Biochemist: Which surface of the target does this binder cover? The target is a DUF4258 domain-containing protein from Oscillatoriophycideae, and the design is an 80-residue minibinder.

Target sequence: MNFKLSFHAQEQLATRALPLYLVEMVLENPQQIVESEGAKVYQSQFDYNGKMQLLRVVVNDQVDPMVVVTIYVTSKIDKYWSRKS

Starting binder: GIPMLKAMLRINQRQINALRRQRHRLKRFKRRNFGRLSKKQLIIIDATIRQLLIMIVDLLELKDQIEEEIERRKAEAANQ

Co-folded model of the target and the binder:
């Protein structure tokens, strides 16, 4: 998948010691794609040091290639996990 | 302690709400004035909308961390 990482997203990966391939996996095979704050979010659960976390990849898909605007990680999976209606 | 963490959550939520309102207003302004905005104006507006999103997301991450710390302290107190 073709995408660009914003400078901010690169900083967020470095700060959290997260590898780029994790973002690539989430973008290529997301467990969920949801809308949050008017932006598209690709998200997947992953195991981080024995604790299940949610990686949320916030994208702008109105440009080609799409841009990863920012990412964040949270233990509050139920807060962000979409249930199908 | 927990009362201080709860106060931090209230401040954090107020900031999130204010940024959400600012971002919504700017997006609405862009939509209502479409066709009357120069290329330079659109670049600035889009950059501002993006920066507001980044700030909101950072505050949401901080909020989740504070909530997790409150939950940890409640669990610790229950085990005493």

Structural biologist: It covers several strands and their neighboring helices and loops. The binder's second helix lies across target V69, T70 and Y72 and continues toward a basic patch formed by target K51, K76 and K79. Its first helix reaches target E37, on a loop. Every structure and outcome here comes from computation, with nothing measured in an experiment.

Biochemist: We compare each round with the reference, the best design so far. What do I54A and D64W do to the starting binder?

Structural biologist: The variant is predicted to bind far more weakly. In helix 2, binder I54 rests against target H8 and V69, while binder D64 hydrogen-bonds to target T74 and Y80 and pairs with K79. Alanine would fill less space and tryptophan removes the charge, but the variant cannot be placed reliably, and either could be responsible.

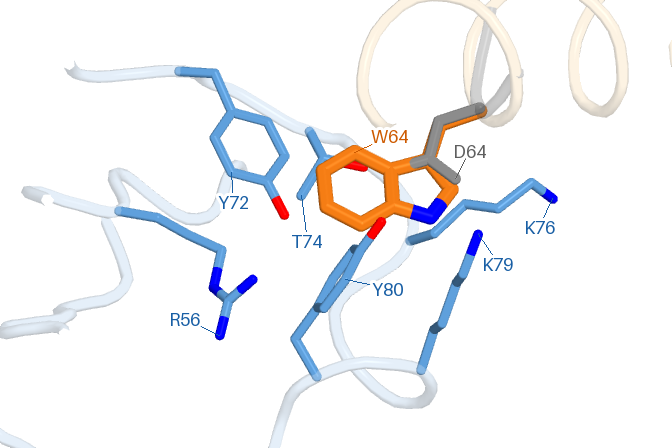
D64W overlaid on the reference pose near target T74, K76, K79 and Y80, with the old side chain gray, the new one orange and target residues blue. In every panel, a dashed line is a polar contact in that particular model; the text counts only contacts that most of the models share.

Biochemist: What about K63D with D64N?

Structural biologist: That pair is computed to be strongly unfavorable. Binder D63 removes a positive charge beside target K79, and binder N64 still hydrogen-bonds to target T74, K79 and Y80. However, the neutral amide cannot keep the K79 salt bridge, and binder E68 loses its bridge to target K51. Those lost charge pairs may explain the drop.

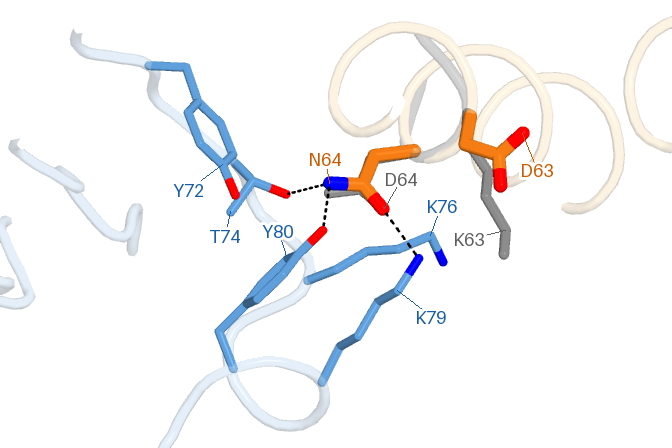
D64N and K63D beside target T74, K76, K79 and Y80.

Biochemist: And R32K together with K63R?

Structural biologist: This design is predicted to bind better and becomes the reference, carrying both substitutions forward. Binder position 32, in helix 1, has no lasting target contact either way, and binder R63 still sits near the like charge of target K79. Binder E67 leaves target K76 and now pairs with K79, but the contacts offer no clear explanation.

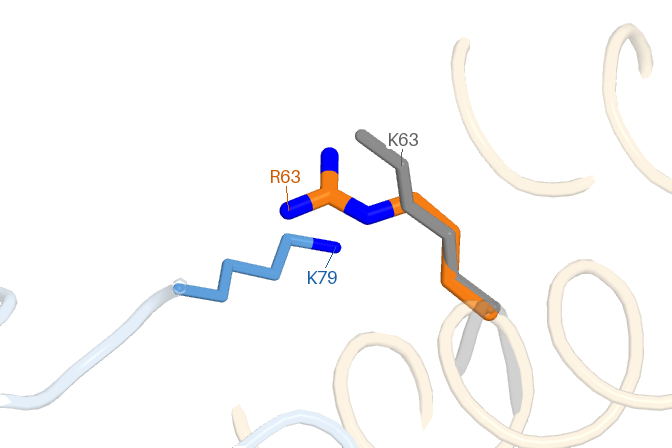
K63R beside target K79.

Biochemist: How do I54V and E67Q fare?

Structural biologist: The variant is predicted to bind much worse. The shorter valine keeps target H8 but no longer reaches V69, which binder R50 also leaves. Binder Q67 lies against target K76, giving up the salt bridge to K79. New hydrogen bonds from the binder to target Y72 apparently fail to compensate.

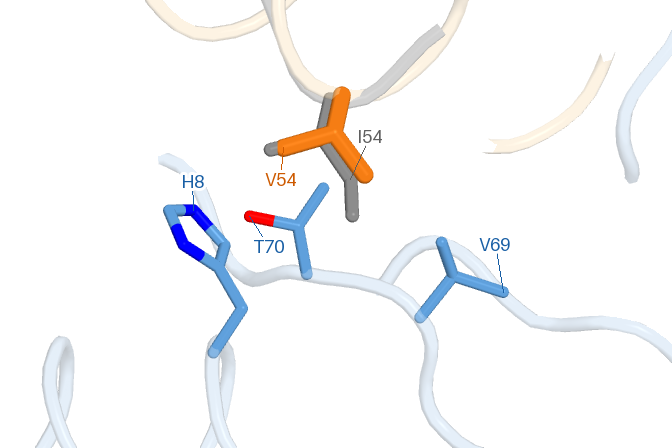
I54V with target H8, V69 and T70.

Biochemist: What happens with D64E alone?

Structural biologist: It is computed to be highly unfavorable. Aspartate's network with target T74, K79 and Y80 gives way to a complex too uncertain to interpret. Glutamate keeps the charge and adds just one methylene, so I infer that this site depends on side-chain length and geometry.

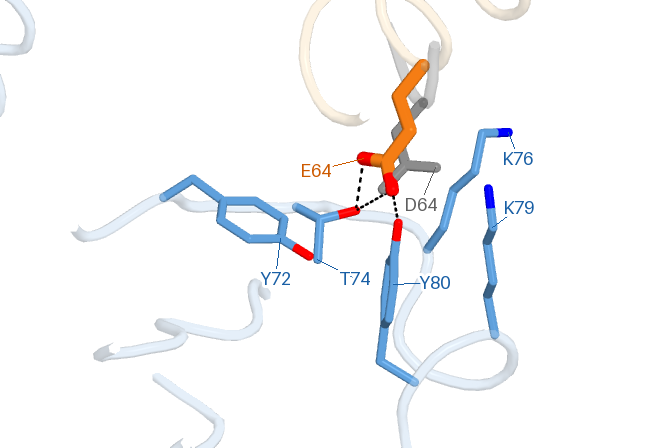
D64E among target T74, K76, K79 and Y80.

Biochemist: How about R23Y and L53H?

Structural biologist: Together they are predicted to make binding far weaker. In helix 1, binder Y23 keeps arginine's hydrogen bond to the backbone of target E37, and in helix 2, binder H53 touches E37 as leucine does. Although contacts form with target Y72 and K76, binder I56 loses target E37 and binder R50 loses target V69. The rings may be disturbing nearby packing.

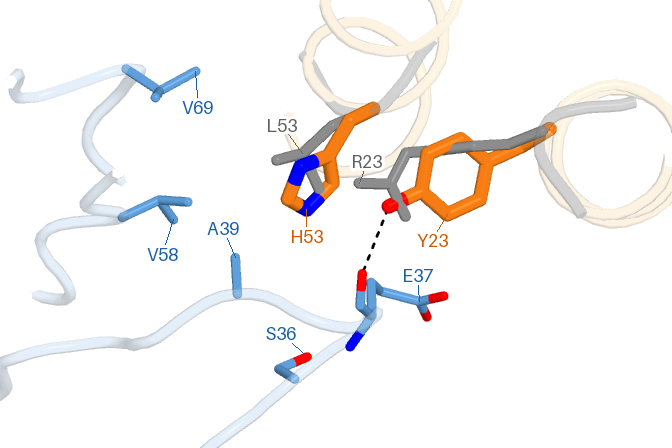
L53H and R23Y near target S36, E37, A39 and V58.

Biochemist: What does E61H do?

Structural biologist: That design is predicted to bind worse. Binder E61, in helix 2, forms a salt bridge with target R16, leans on Y72 and hydrogen-bonds to the V73 backbone. Histidine still contacts R16 and Y72, but the bridge and backbone bond go, suggesting that the carboxylate matters. Binder R50 and E68 also lose target V69 and K51, respectively.

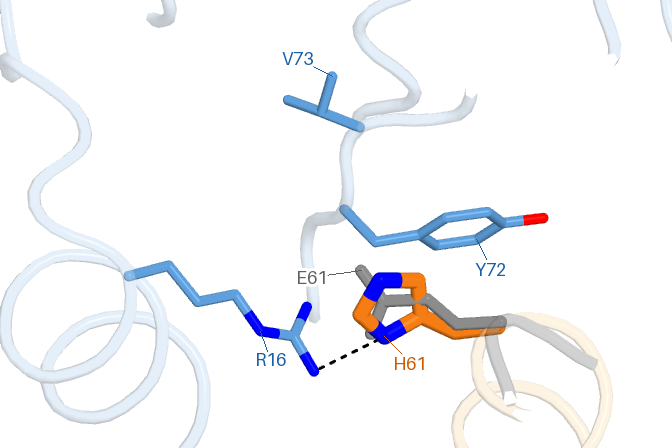
E61H with target R16, Y72 and V73.

Biochemist: And the round with L53R and I56K?

Structural biologist: It is computed to be very unfavorable. Binder L53 and I56 both sit against target E37, so positive charges might look attractive, yet no dependable binding arrangement emerges. Perhaps nonpolar packing serves this spot better, though the two effects cannot be separated.

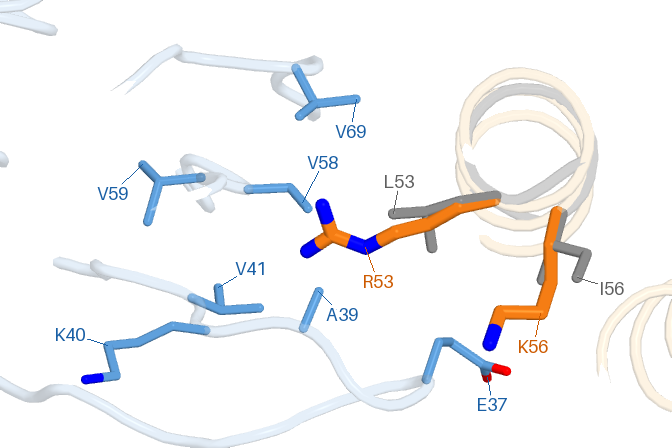
L53R and I56K overlaid on the reference pose near target E37, A39, V58 and V69.

Biochemist: What comes of R63D with E67D?

Structural biologist: The variant is predicted to bind about as well, and the reference stays. Binder D63 only grazes target K79, removing a like-charge pairing, while binder position 67 switches its salt bridge from target K79 to K76. This edge seems able to trade one lysine partner for another.

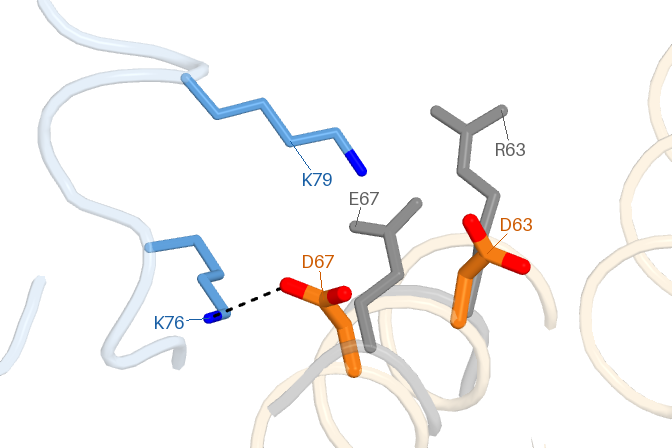
E67D and R63D beside target K76 and K79.

Biochemist: What about I54L plus E68I?

Structural biologist: This one is predicted to bind much more weakly, and its position on the target is uncertain. Leucine reshapes the side chain that fits against target H8 and V69. Isoleucine cannot reproduce binder E68's salt bridge to target K51 or its side-chain hydrogen bonding, which involves target S75. Either change could be costly.

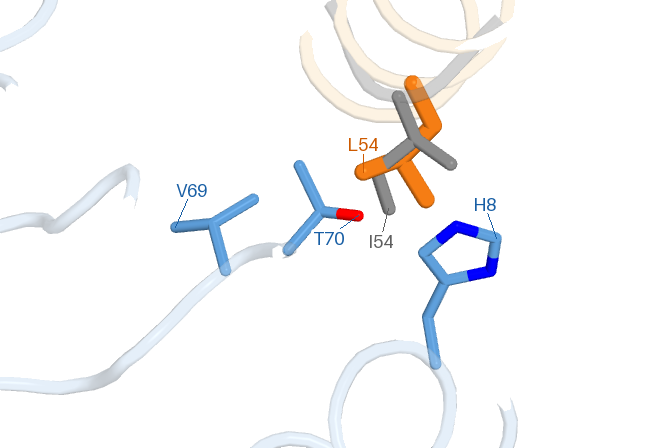
I54L with target H8, V69 and T70.

Biochemist: And R23V combined with D64N?

Structural biologist: The combination is computed to be strongly unfavorable, with no trustworthy model of the complex. Valine lacks arginine's means of bonding to the target E37 backbone, and asparagine lacks the charge for target K79. Both rounds containing D64N fare badly, although neither isolates it.

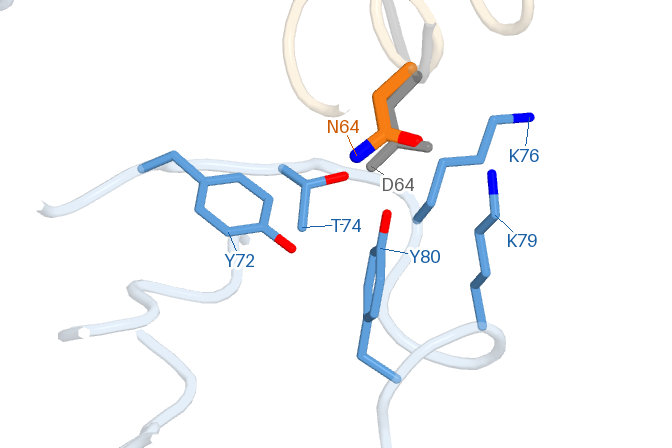
D64N overlaid on the reference pose near target T74, K79 and Y80.

Biochemist: How does R50E turn out?

Structural biologist: It is predicted to bind more tightly, and E50 joins the reference. In helix 2, both the old and new side chains rest on target V69, so the contacts don't explain the gain. Reducing the binder's considerable positive charge might help, but that is conjecture.

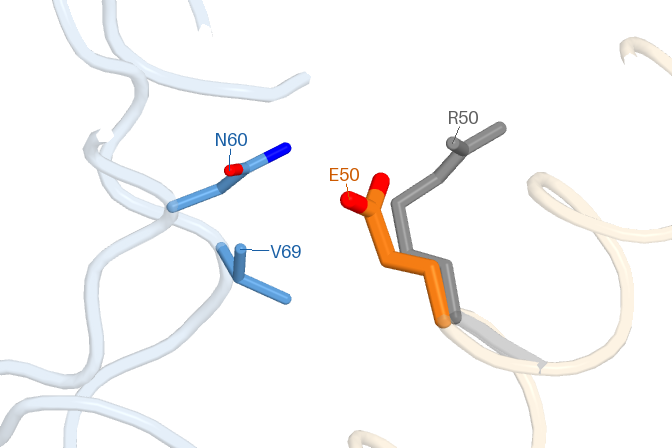
R50E near target N60 and V69.

Biochemist: What follows from L60R and E61Q?

Structural biologist: The design is predicted to bind more weakly. Where leucine simply touches target E37, binder R60 adds a salt bridge to it and a hydrogen bond to target S36. Binder Q61 hydrogen-bonds to target R16 and V73 but loses the R16 salt bridge, while binder I56 and E68 lose target E37 and K51, respectively. As with E61H, removing the acid is a plausible cause, though R60 may contribute.

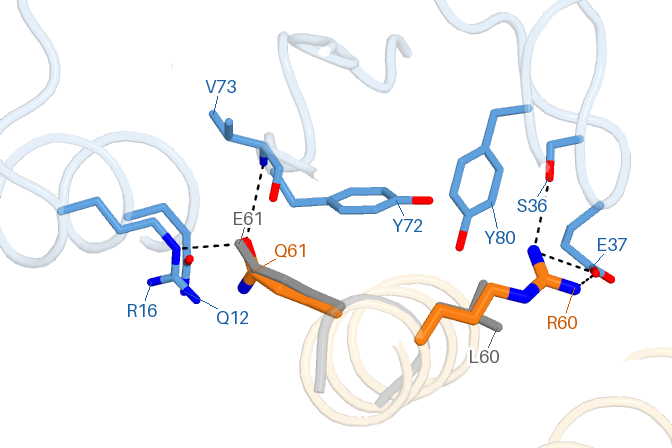
E61Q and L60R with target R16, S36, E37, Y72 and V73.

Biochemist: What about L5G and I16L?

Structural biologist: They are computed to be favorable, and both enter the reference. Neither helix 1 position keeps contact with the target before or after. Any effect is presumably indirect, perhaps through how the binder's helices settle together, and neither substitution can take the credit alone.

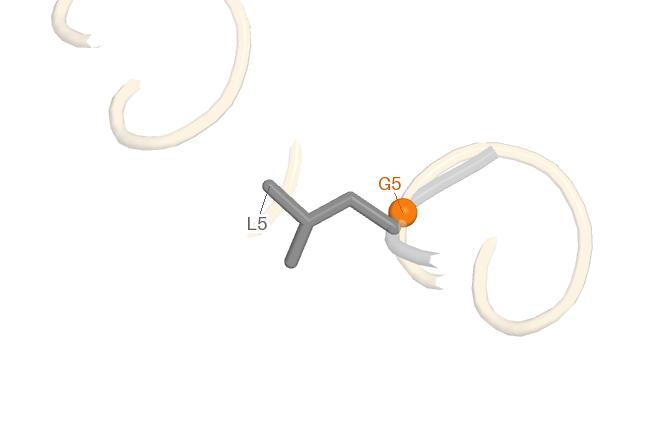
L5G, with no target residue close enough to draw.

Biochemist: And H24N?

Structural biologist: Predicted binding is essentially unchanged, so the reference keeps histidine. Neither side chain at this helix 1 position engages the target consistently. Binder L53 loses its contact with target V58, at no evident cost.

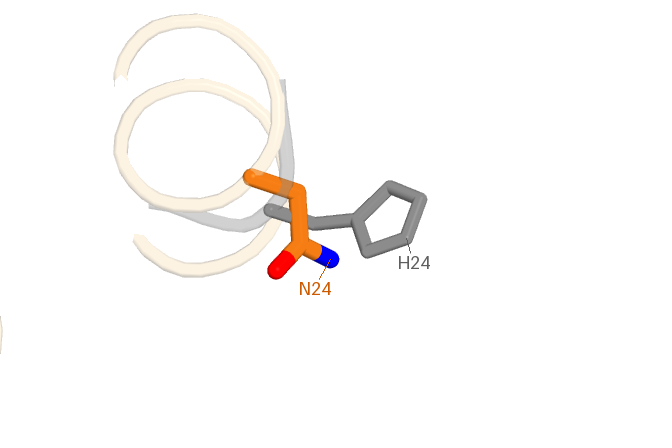
H24N, with no target residue within drawing range.

Biochemist: How do L60Y and D64W fare?

Structural biologist: The variant is predicted to bind far worse. Binder Y60 gains a hydrogen bond to target E37, which leucine only brushes in this reference. Binder W64 still touches target K76 but loses the bonds to T74, K79 and Y80, and contacts with target Q12, K51 and V58 disappear elsewhere. Losing aspartate is the likelier cause, given the other rounds at position 64.

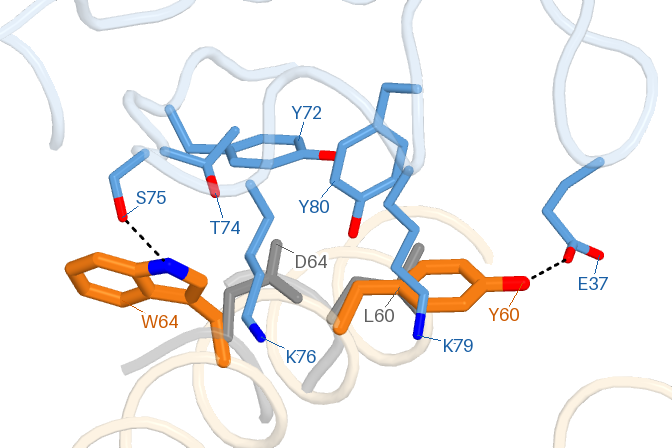
D64W and L60Y with target E37, T74, K76, K79 and Y80.

Biochemist: Which design comes out best overall?

Structural biologist: The one carrying L5G, I16L, R32K, R50E and K63R. It is predicted to bind far better than the start, with a confidently modelled interface.

Final binder: GIPMGKAMLRINQRQLNALRRQRHRLKRFKRKNFGRLSKKQLIIIDATIEQLLIMIVDLLELRDQIEEEIERRKAEAANQ

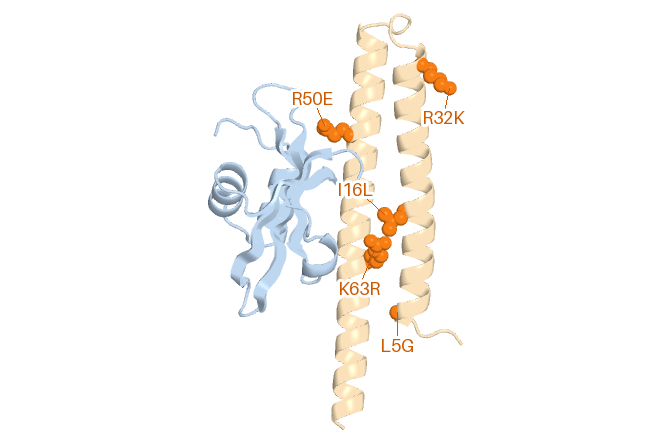
The whole final complex, with the target pale blue, the binder pale orange and side chains that differ from the start as orange spheres.

Biochemist: So what does this target want from a binder?

Structural biologist: The predictions favor a helix with a nonpolar patch followed by well-placed acids. Single substitutions give the clearest evidence: aspartate at binder position 64 for target T74, K79 and Y80, glutamate at 61 for target R16, and glutamate over arginine at 50. Binder E67, E68 and E71 pair with target K79, K51 and K76, respectively, though their separate contributions are untested.

The favored designs also keep aliphatic side chains at binder positions 53, 54, 56 and 57, with I54 against target H8 and V69, and arginines at 20 and 23 for target E37. Binder positions 24, 63 and 67 show some latitude. The predictions argue against replacing binder D64, even with glutamate, or removing the charge at 61. Less certainly, because those substitutions come in pairs, they discourage reshaping binder I54 or putting polar or charged residues at 53 and 56.